# An antibody Fv against a loop-rich site on pro-neuregulin-1

A lysine, with a leucine beside it on the same loop, stood at the centre of the site studied here. The target was a sequence from an avian protein annotated as pro-neuregulin-1, membrane-bound isoform-like, and the binder was an antibody Fv. All structures and effects on binding were computed with a model, and none was measured.

Target sequence: PPKLKEMKNQEAAVGQKLVLRCETTSEYPALRFKWLKNGKEITKKNRPENIKIPKKQKKYSELHIYRATLADAGEYACRVSSKLGNDSTKASVIITDTNESTSKIPASTEGTKTSS

Starting Fv: VH: EVQLQQSGPDLVKPGASVKISCKTSGYNSTNYIMHWVKQSHGKSLEWIGGIYVKRDIISYNQKFKDKATMTVDKSSSTGYMELRSLTSEDSAVYYCTRDDSVDSLYFTMAYWGQGTLVTVSS VL: DIQMTQTTSSLSASLGDRVTITCSASQGIDKYLNWYQQKPDGTVKLLIYYASRLHSGVPSRFSGSGSGTDYSLTISNLEPEDIATYYCQQGYLVPSTFGGGTKLEIK

Here is the predicted structure of the unmutated complex.
Amino acid sequence: PPKLKEMKNQEAAVGQKLVLRCETTSEYPALRFKWLKNGKEITKKNRPENIKIPKKQKKYSELHIYRATLADAGEYACRVSSKLGNDSTKASVIITDTNESTSKIPASTEGTKTSS
Amino acid sequence: EVQLQQSGPDLVKPGASVKISCKTSGYNSTNYIMHWVKQSHGKSLEWIGGIYVKRDIISYNQKFKDKATMTVDKSSSTGYMELRSLTSEDSAVYYCTRDDSVDSLYFTMAYWGQGTLVTVSS
Amino acid sequence: DIQMTQTTSSLSASLGDRVTITCSASQGIDKYLNWYQQKPDGTVKLLIYYASRLHSGVPSRFSGSGSGTDYSLTISNLEPEDIATYYCQQGYLVPSTFGGGTKLEIK
């Protein structure tokens, strides 16, 4: 069966671009990829304007988040299926209202900026 | 035209093993998936697993992972399925099928063998 | 595993009739749904794949439709050779699974 590489959790500041990549470790006959956020499938009808899912490649699919907002935070899952097996992988996305992910937070993180 | 010829019926005792053959004739290719399907008496069809012959990629239905072993001999164009530790629940007709649409997501099990009856009785 | 349900297990109809056989999935399968015909002698043939695509050599009186969880096979102008059991199969997720079958008898 296809086997997916582990997707790494990501953290980014508001306004930044993120790319999640869902990739198999081996070649299989035709593959289908599906993306979910917090357990709900991302479809053409429910996809936010800042999220793009380019046409898949032979071994991977990517989910692009442009100009990230606080609403883009959550658990993202990728499911792959083929005639010979299925697999899934997931990653957490954390969006912060500063340009720092793990450092001590300066008092200047507040201001007139909006969030979400 | 692709045709699949299966080995004849088997009457076997509980605890034994049986190996069913499925010879492909017609167009000589390895670019296909051979599937195996079980049909118990008066019941529906169950997918056992499949082999993408060209790359030797094997997938089993988890239900059958410890019961069935599928192999293919490319030189003779013959697939095999061995069923082990037979019980009465293994009595069924077993089909091999061939799916030549390997580059698509659509199952097109277009070519079916005639079926092999396996009867397990003491 | 995705369960496939054919609620009608047996069906009788007259020659020339139009018959519809239904199949439902326990979750959406995005039209990855096939129909097979099994004759009384055990011979199995693919009729329809991807919900509505007619396999080569299958008479045009067979047609398929559906989406999401609900699918159907329609046989128009029944002929004596249509005596068989009809099975749906989902190919959306492994393991592929089959419906329980609908046996068609001609009065």
């Amino acid at each position: 069966p296809p086997k997916l590489k582990e997707m790494k959790n990501q953290e980014a500041a508001v306004g930044q671009k993120l790319v999640l990549r869902c990739e198999t470790t081996s070649e299989y006959p035709a593959l289908r990829f599906k993306w979910l956020k917090n357990g709900k499938e991302i479809t053409k009808k429910n996809r936010p304007e800042n999220i793009k899912i380019p046409k898949k490649q032979k071994k991977y699919s990517e989910l692009h988040i442009y100009r990230a907002t606080l609403a883009d935070a959550g658990e993202y899952a990728c499911r792959v299926s083929s005639k010979l097996g299925n697999d899934s992988t997931k990653a957490s996305v954390i969006i912060t209202d500063t340009n720092e992910s793990t450092s001590k937070i300066p008092a200047s993180t507040e201001g007139t900026k909006t969030s979400s | 035209e692709v045709q699949l010829q299966q080995s004849g019926p088997d009457l076997v005792k509980p605890g034994a093993s049986v190996k069913i053959s499925c010879k492909t004739s017609g167009y000589n290719s390895t670019n296909y998936i051979m599937h195996w399907v079980k049909q118990s008496h008066g019941k529906s069809l169950e997918w056992i697993g499949g082999i993408y012959v060209k790359r030797d990629i094997i997938s089993y239905n988890q239900k059958f992972k410890d019961k069935a072993t599928m192999t293919v001999d490319k030189s003779s164009s013959t697939g095999y399925m061995e069923l082990r530790s037979l019980t009465s629940e293994d009595s069924a007709v077993y089909y091999c099928t061939r799916d030549d649409s390997v580059d698509s997501l659509y199952f097109t099990m277009a070519y079916w063998g005639q079926g092999t009856l396996v009867t397990v009785s003491s | 595993d995705i369960q496939m349900t054919q609620t009608t297990s047996s069906l009788s109809a007259s020659l020339g009739d139009r018959v519809t056989i239904t199949c439902s999935a326990s979750q959406g399968i995005d039209k990855y749904l096939n129909w097979y015909q099994q004759k009384p002698d055990g011979t199995v043939k693919l009729l329809i794949y991807y919900a509505s695509r007619l396999h080569s050599g299958v008479p045009s009186r067979f047609s398929g439709s559906g989406s999401g969880t609900d699918y159907s096979l329609t046989i128009s102008n029944l002929e004596p050779e249509d005596i068989a059991t009809y099975y749906c199969q989902q190919g959306y997720l492994v393991p592929s699974t089959f419906g329980g079958g609908t046996k068609l008898e001609i009065k």

Residues are numbered sequentially along each chain. H: and L: mark the Fv's heavy and light chains, and target residues have no prefix. Each variant was built on and compared with the template, the best design up to that point.

At the start, the central lysine, K83, formed a salt bridge with H:D99 and hydrogen bonds with the backbone of CDR-H3. Its neighbour L84 lay against H:I33, H:I57, H:S59 and L:V94. On one flank, CDR-H2 met E27, Y28 and P29. On the other, light-chain tyrosines rested against R32.

## The light chain and the edge of L84

The first variant, H:G50D/L:L93E, replaced a glycine that grazed L84 and a leucine that grazed S81 and N86. It was predicted to bind far worse. No reliable pose emerged, so the cause was uncertain, although a carboxylate beside the nonpolar L84 could be costly to bury.

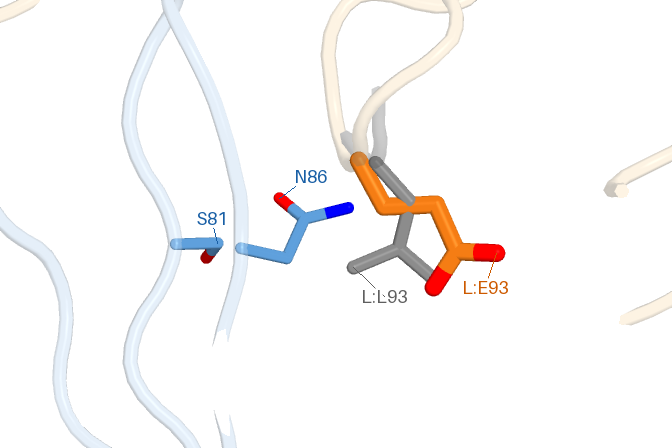
L:L93E is shown near target S81 and N86, with the variant laid onto the template's pose (old side chain gray, new side chain orange, target residues blue). Only one of the repeated predictions is pictured each time, with dashes for its possible hydrogen bonds; the text counts only contacts that most of the models share.

L:Y32R/L:G91D/L:Y92D changed both tyrosines lying against target R32, along with a glycine that had no stable contact. L:Y92 also hydrogen-bonded to K34 and, through its backbone, to R32. The modelled interface improved, and this variant became the template. L:D92 kept the backbone bond and added a salt bridge to R32, while L:D91 brushed the same arginine. L:R32 packed against it despite their like charges. The added acids plausibly offset that repulsion and the loss of some CDR-H3 contacts, but no mutation was tested alone.

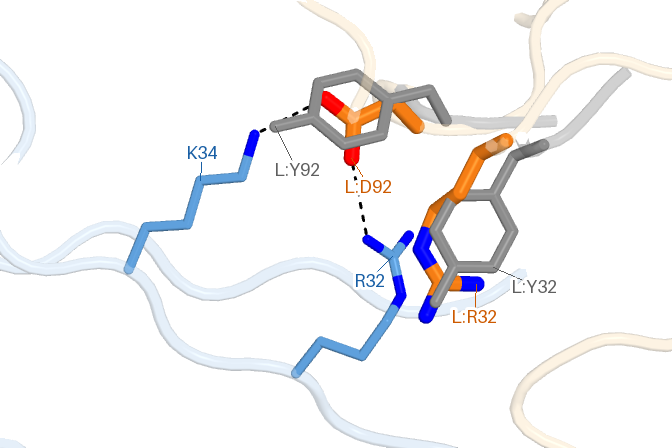
L:Y92D and L:Y32R are shown with target R32 and K34.

## The heavy chain around K83 and P29

In H:H35W/H:V102L/H:L105Y, the original histidine just reached L84, the valine lay on P29, and the leucine lay on A30 and R32. The modelled interface deteriorated sharply. H:W35 packed against K83, but neither H:L102 nor H:Y105 held a contact. The larger side chains may have kept CDR-H3 from settling against the target.

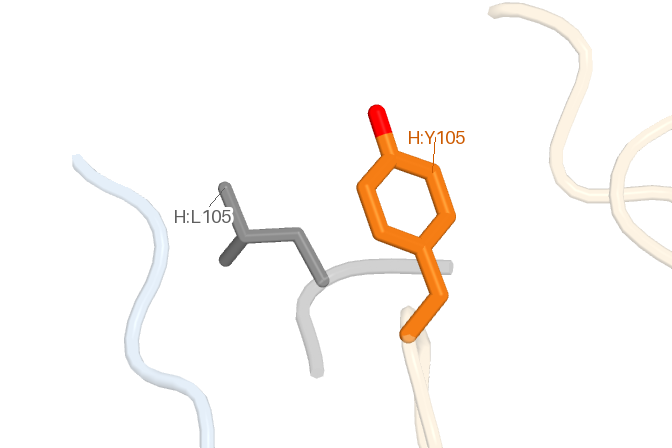
H:L105Y is shown with the old binder laid onto the new pose and no target residue near enough to draw.

H:S101P/H:S104N replaced serines whose backbones hydrogen-bonded to K83. Predicted binding was essentially unchanged, and the template was retained. Neither new residue engaged the target, and H:L105 left A30 and R32. However, H:Y52 gained a hydrogen bond and H:K54 a salt bridge to E27, while H:F107 reached P29. These gains may have balanced the losses.

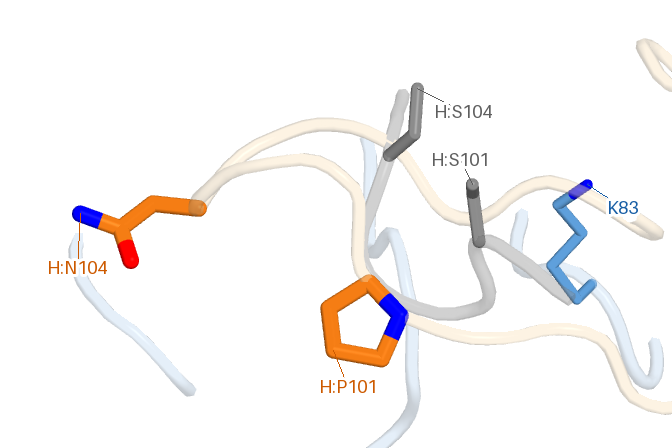
H:S101P and H:S104N are shown with target K83.

H:I33Y/H:D99E enlarged the isoleucine resting on K83 and L84 and lengthened the aspartate paired with K83. This variant was predicted to bind much worse. Yet H:Y33 kept the packing and added P29, and H:E99 kept the salt bridge. The contacts did not explain the result, though extra bulk may have strained the fit.

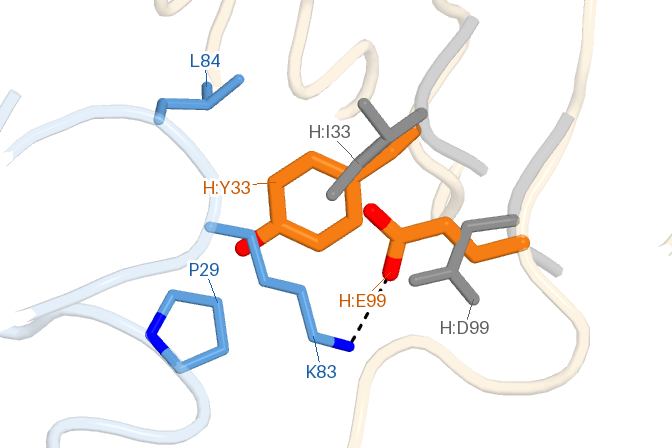
H:I33Y and H:D99E are shown with target P29, K83 and L84.

H:S101T/H:V102N/H:T108G altered a serine bonded to K83 through its backbone, the valine on P29, and a threonine with no lasting contact. The model predicted better binding, and all three mutations were carried forward. H:T101 hydrogen-bonded to K83 and packed against it, P29 and A30. H:N102 made a backbone-to-backbone bond with A30, and H:G108 lay just within reach of K83. H:K54 also paired with E27, while H:L105 lost A30 and R32. Threonine offers both a hydroxyl and a methyl group, which may have suited this partly polar, partly nonpolar spot.

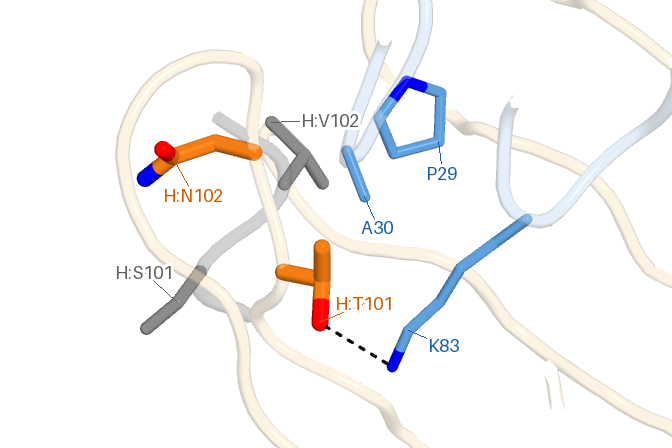
H:S101T and H:V102N are shown with target P29, A30 and K83, with the old binder laid onto the new pose.

In this template, H:I33 lay on P29 and K83, H:Y52 lay on E27 and P29, and H:G108 skimmed K83. H:I33P/H:Y52S/H:G108Y changed all three. Predicted binding fell steeply, and the model could not place the Fv with confidence. Losing the packing around P29 while adding a ring near K83 was one possible cause.

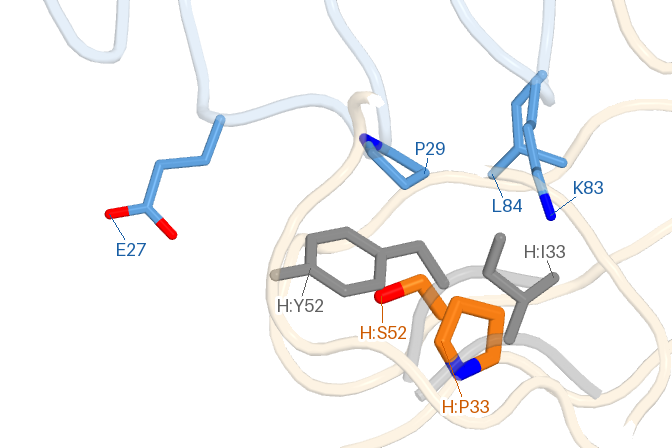
H:I33P and H:Y52S are shown with target E27, P29, K83 and L84, with the variant laid onto the template's pose.

## The centre and flanks of the site

H:G50L/H:I58Q/L:R32L replaced the glycine beside L84, an isoleucine marginally touching P1, and the binder arginine lying against target R32. The modelled interface deteriorated greatly. H:L50 packed on K83 and L84, H:Q58 had no stable contact, and L:L32 still packed on R32 without the repulsion. These changes looked mostly favorable, but H:T101 lost A30 and H:R55 lost its packing on E27. A side chain at H:50 may have disturbed the seating of the heavy chain.

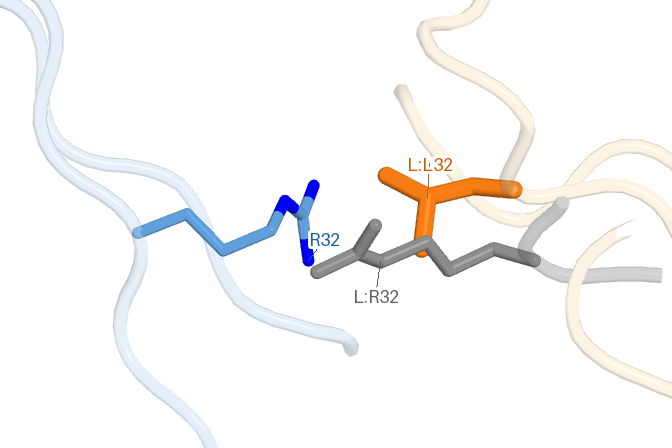
L:R32L is shown with target R32.

H:I33L/H:D99Q/H:D103T changed the isoleucine on P29 and K83 and removed the acids paired with K83 and K58. H:D103 also lay near the like-charged E27. The variant was predicted to bind far worse. H:L33 contacted L84 instead, H:Q99 scarcely reached K83, and H:T101 lost its hydrogen bond to that lysine. H:T103 packed on K58 and bonded to K56 through its own backbone. Neutral side chains were probably poor substitutes for the salt bridges.

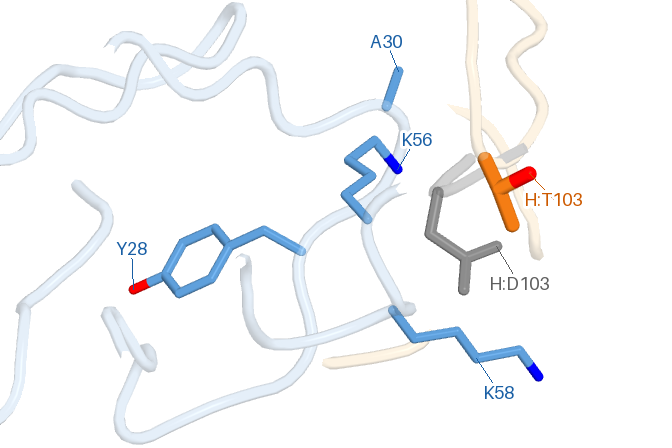
H:D103T is shown with target Y28, A30, K56 and K58.

H:T101R/H:N102V replaced the threonine engaging P29, A30 and K83 and reverted the asparagine bonded to the A30 backbone. Predicted binding was worse. H:R101 made only glancing contact with K83, H:V102 returned to P29, and the bridge from H:K54 to E27 disappeared. H:S104 and H:L105 regained earlier contacts, apparently without making up the difference. A long, positive side chain was likely a poor neighbour for K83.

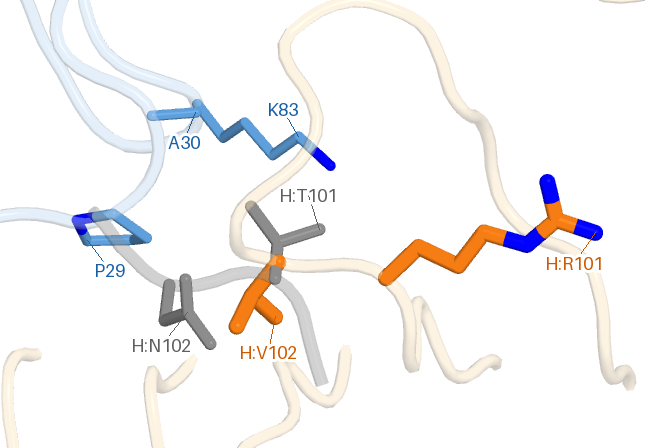
H:T101R and H:N102V are shown with target P29, A30 and K83.

H:I33V/H:R55Y/L:D30N shortened the isoleucine on P29 and K83 and removed salt bridges on both flanks, from H:R55 to E27 and from L:D30 to R32. The modelled interface deteriorated. H:V33 moved to L84, H:Y55 packed on P29, and L:N30 hydrogen-bonded to K34. H:K54 also let go of E27. The loss of charge pairing offered a reasonable explanation, although the valine could have contributed.

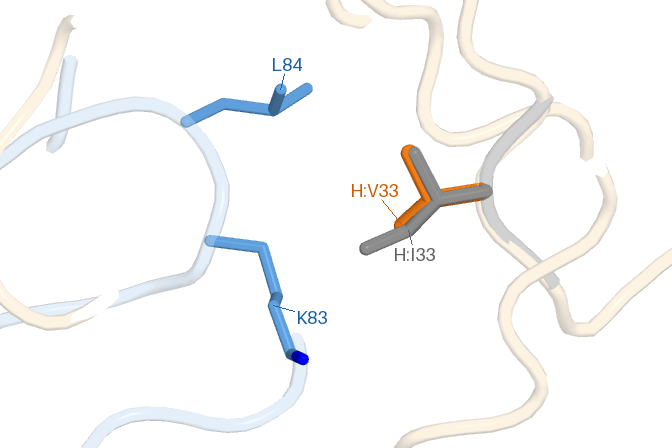
H:I33V is shown with target K83 and L84, with the old binder laid onto the new pose.

## CDR-H2 and the charged contacts

H:I57K/H:I58T replaced adjacent isoleucines, one resting on Y28 and the other at the fringe of P1. The pair was predicted to bind better and entered the template. H:K57 reached both S26 and Y28, while H:T58 remained peripheral. Packing also developed between H:Y52 and Y28, H:K54 and E27, and H:I33 and L84. Meanwhile H:T101 left P29 and A30, and H:N102 lost its backbone bond. Lysine's long hydrocarbon stem can lie along an aromatic ring with its charge exposed, which may have helped CDR-H2 fit this loop.

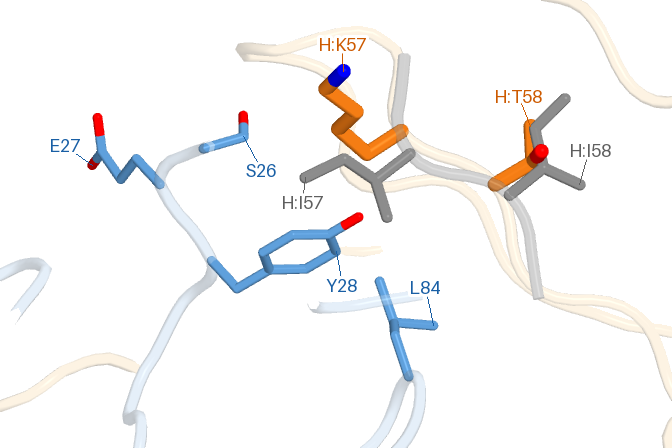
H:I57K and H:I58T are shown with target S26, E27, Y28 and L84.

H:I33T/H:D99Y/L:D92R changed the isoleucine now spanning P29, K83 and L84, together with the aspartates paired with K83 and R32. The modelled interface deteriorated severely, and the pose shifted. H:T33 kept P29 and L84 but lost K83, which H:Y99 packed against with no salt bridge. L:R92 bonded to N86 through its backbone. Removing the acids and placing a positive charge near R32 probably undermined the electrostatic match.

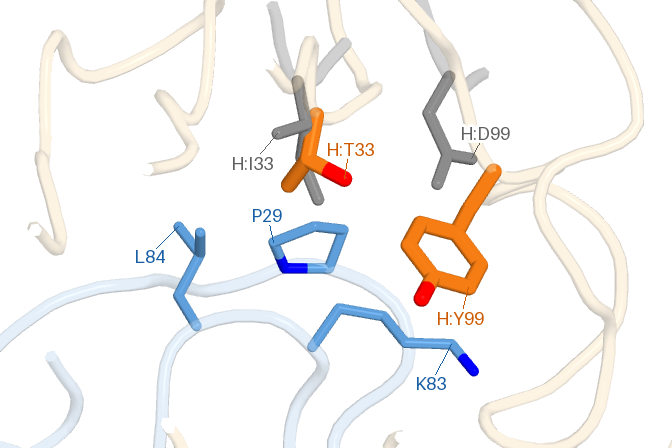
H:I33T and H:D99Y are shown with target P29, K83 and L84.

H:G50R/L:D91N/L:D92S replaced the glycine next to L84 and neutralized the light-chain aspartates. In this template, L:D91 formed a salt bridge with K83 and L:D92 with R32. Much worse binding was predicted, with no dependable pose. The lost charges were likely contributors. So was the arginine, since acidic, nonpolar and basic replacements of H:G50 had all appeared in poorly faring variants.

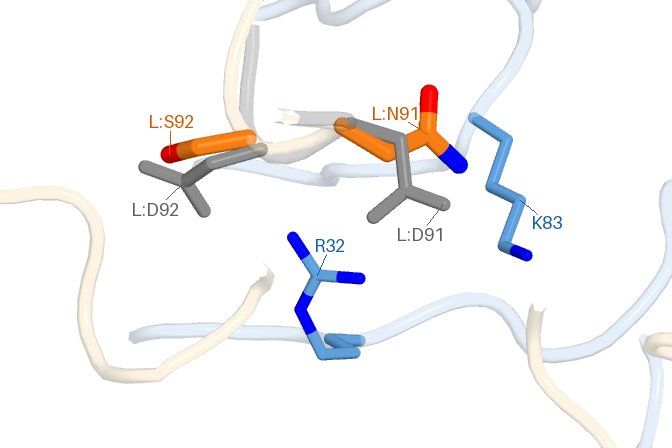
L:D91N and L:D92S are shown with target R32 and K83, with the variant laid onto the template's pose.

H:R55I/H:Y106D/L:R32M replaced the arginine paired with E27, a tyrosine lying on K83, and the arginine against target R32. The modelled interface deteriorated markedly. H:D106 formed a new salt bridge with K83, and L:M32 kept the packing on R32. However, H:I55 only skimmed S26, E27 and Y28, and H:Y52 lost its hold on E27. Another acid at K83 apparently could not compensate for the weakened E27 contacts.

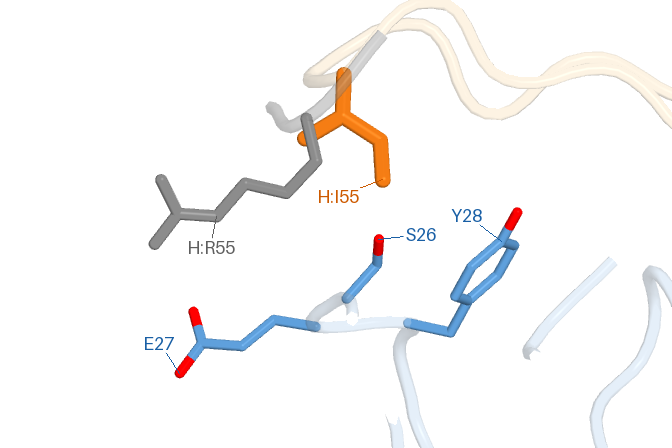
H:R55I is shown with target S26, E27 and Y28.

## The resulting interface

The best design combined L:Y32R/L:G91D/L:Y92D, H:S101T/H:V102N/H:T108G and H:I57K/H:I58T. It was predicted to bind far better than the starting Fv, and its interface was modelled with confidence.

Best Fv: VH: EVQLQQSGPDLVKPGASVKISCKTSGYNSTNYIMHWVKQSHGKSLEWIGGIYVKRDKTSYNQKFKDKATMTVDKSSSTGYMELRSLTSEDSAVYYCTRDDTNDSLYFGMAYWGQGTLVTVSS VL: DIQMTQTTSSLSASLGDRVTITCSASQGIDKRLNWYQQKPDGTVKLLIYYASRLHSGVPSRFSGSGSGTDYSLTISNLEPEDIATYYCQQDDLVPSTFGGGTKLEIK

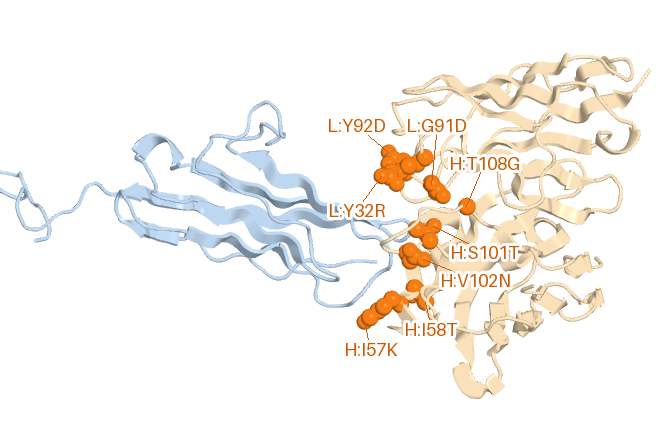
The whole final complex is shown with the target pale blue, the binder pale orange and the side chains that differ from the start as orange spheres.

Because mutations were always made in groups, preferences at single positions remained inferences. At the centre, the predictions favored surrounding K83 with short acids at H:99 and L:91, a hydrogen-bonding threonine at H:101, and tyrosine packing from H:106. Around L84 they favored the nonpolar H:I33 and L:V94, a serine at H:59 to bond to the target backbone, and glycine at H:50.

On the flanks, the predictions favored complementary charges: H:K54 and H:R55 for E27, L:D92 for R32, and H:D103 for the nearby lysines K56 or K58. The S26–P29 loop was best matched by the ring of H:Y52 and the long side chain of H:K57. Charge matching had an exception in L:R32, which remained beside target R32, and neither variant that made it neutral fared better.

The predictions argued against replacing H:I33, adding a side chain at H:50, placing arginine at H:101 or L:92, or giving up the salt bridges to E27, R32 and K83. They also disfavored added bulk near K83, even where it created new contacts.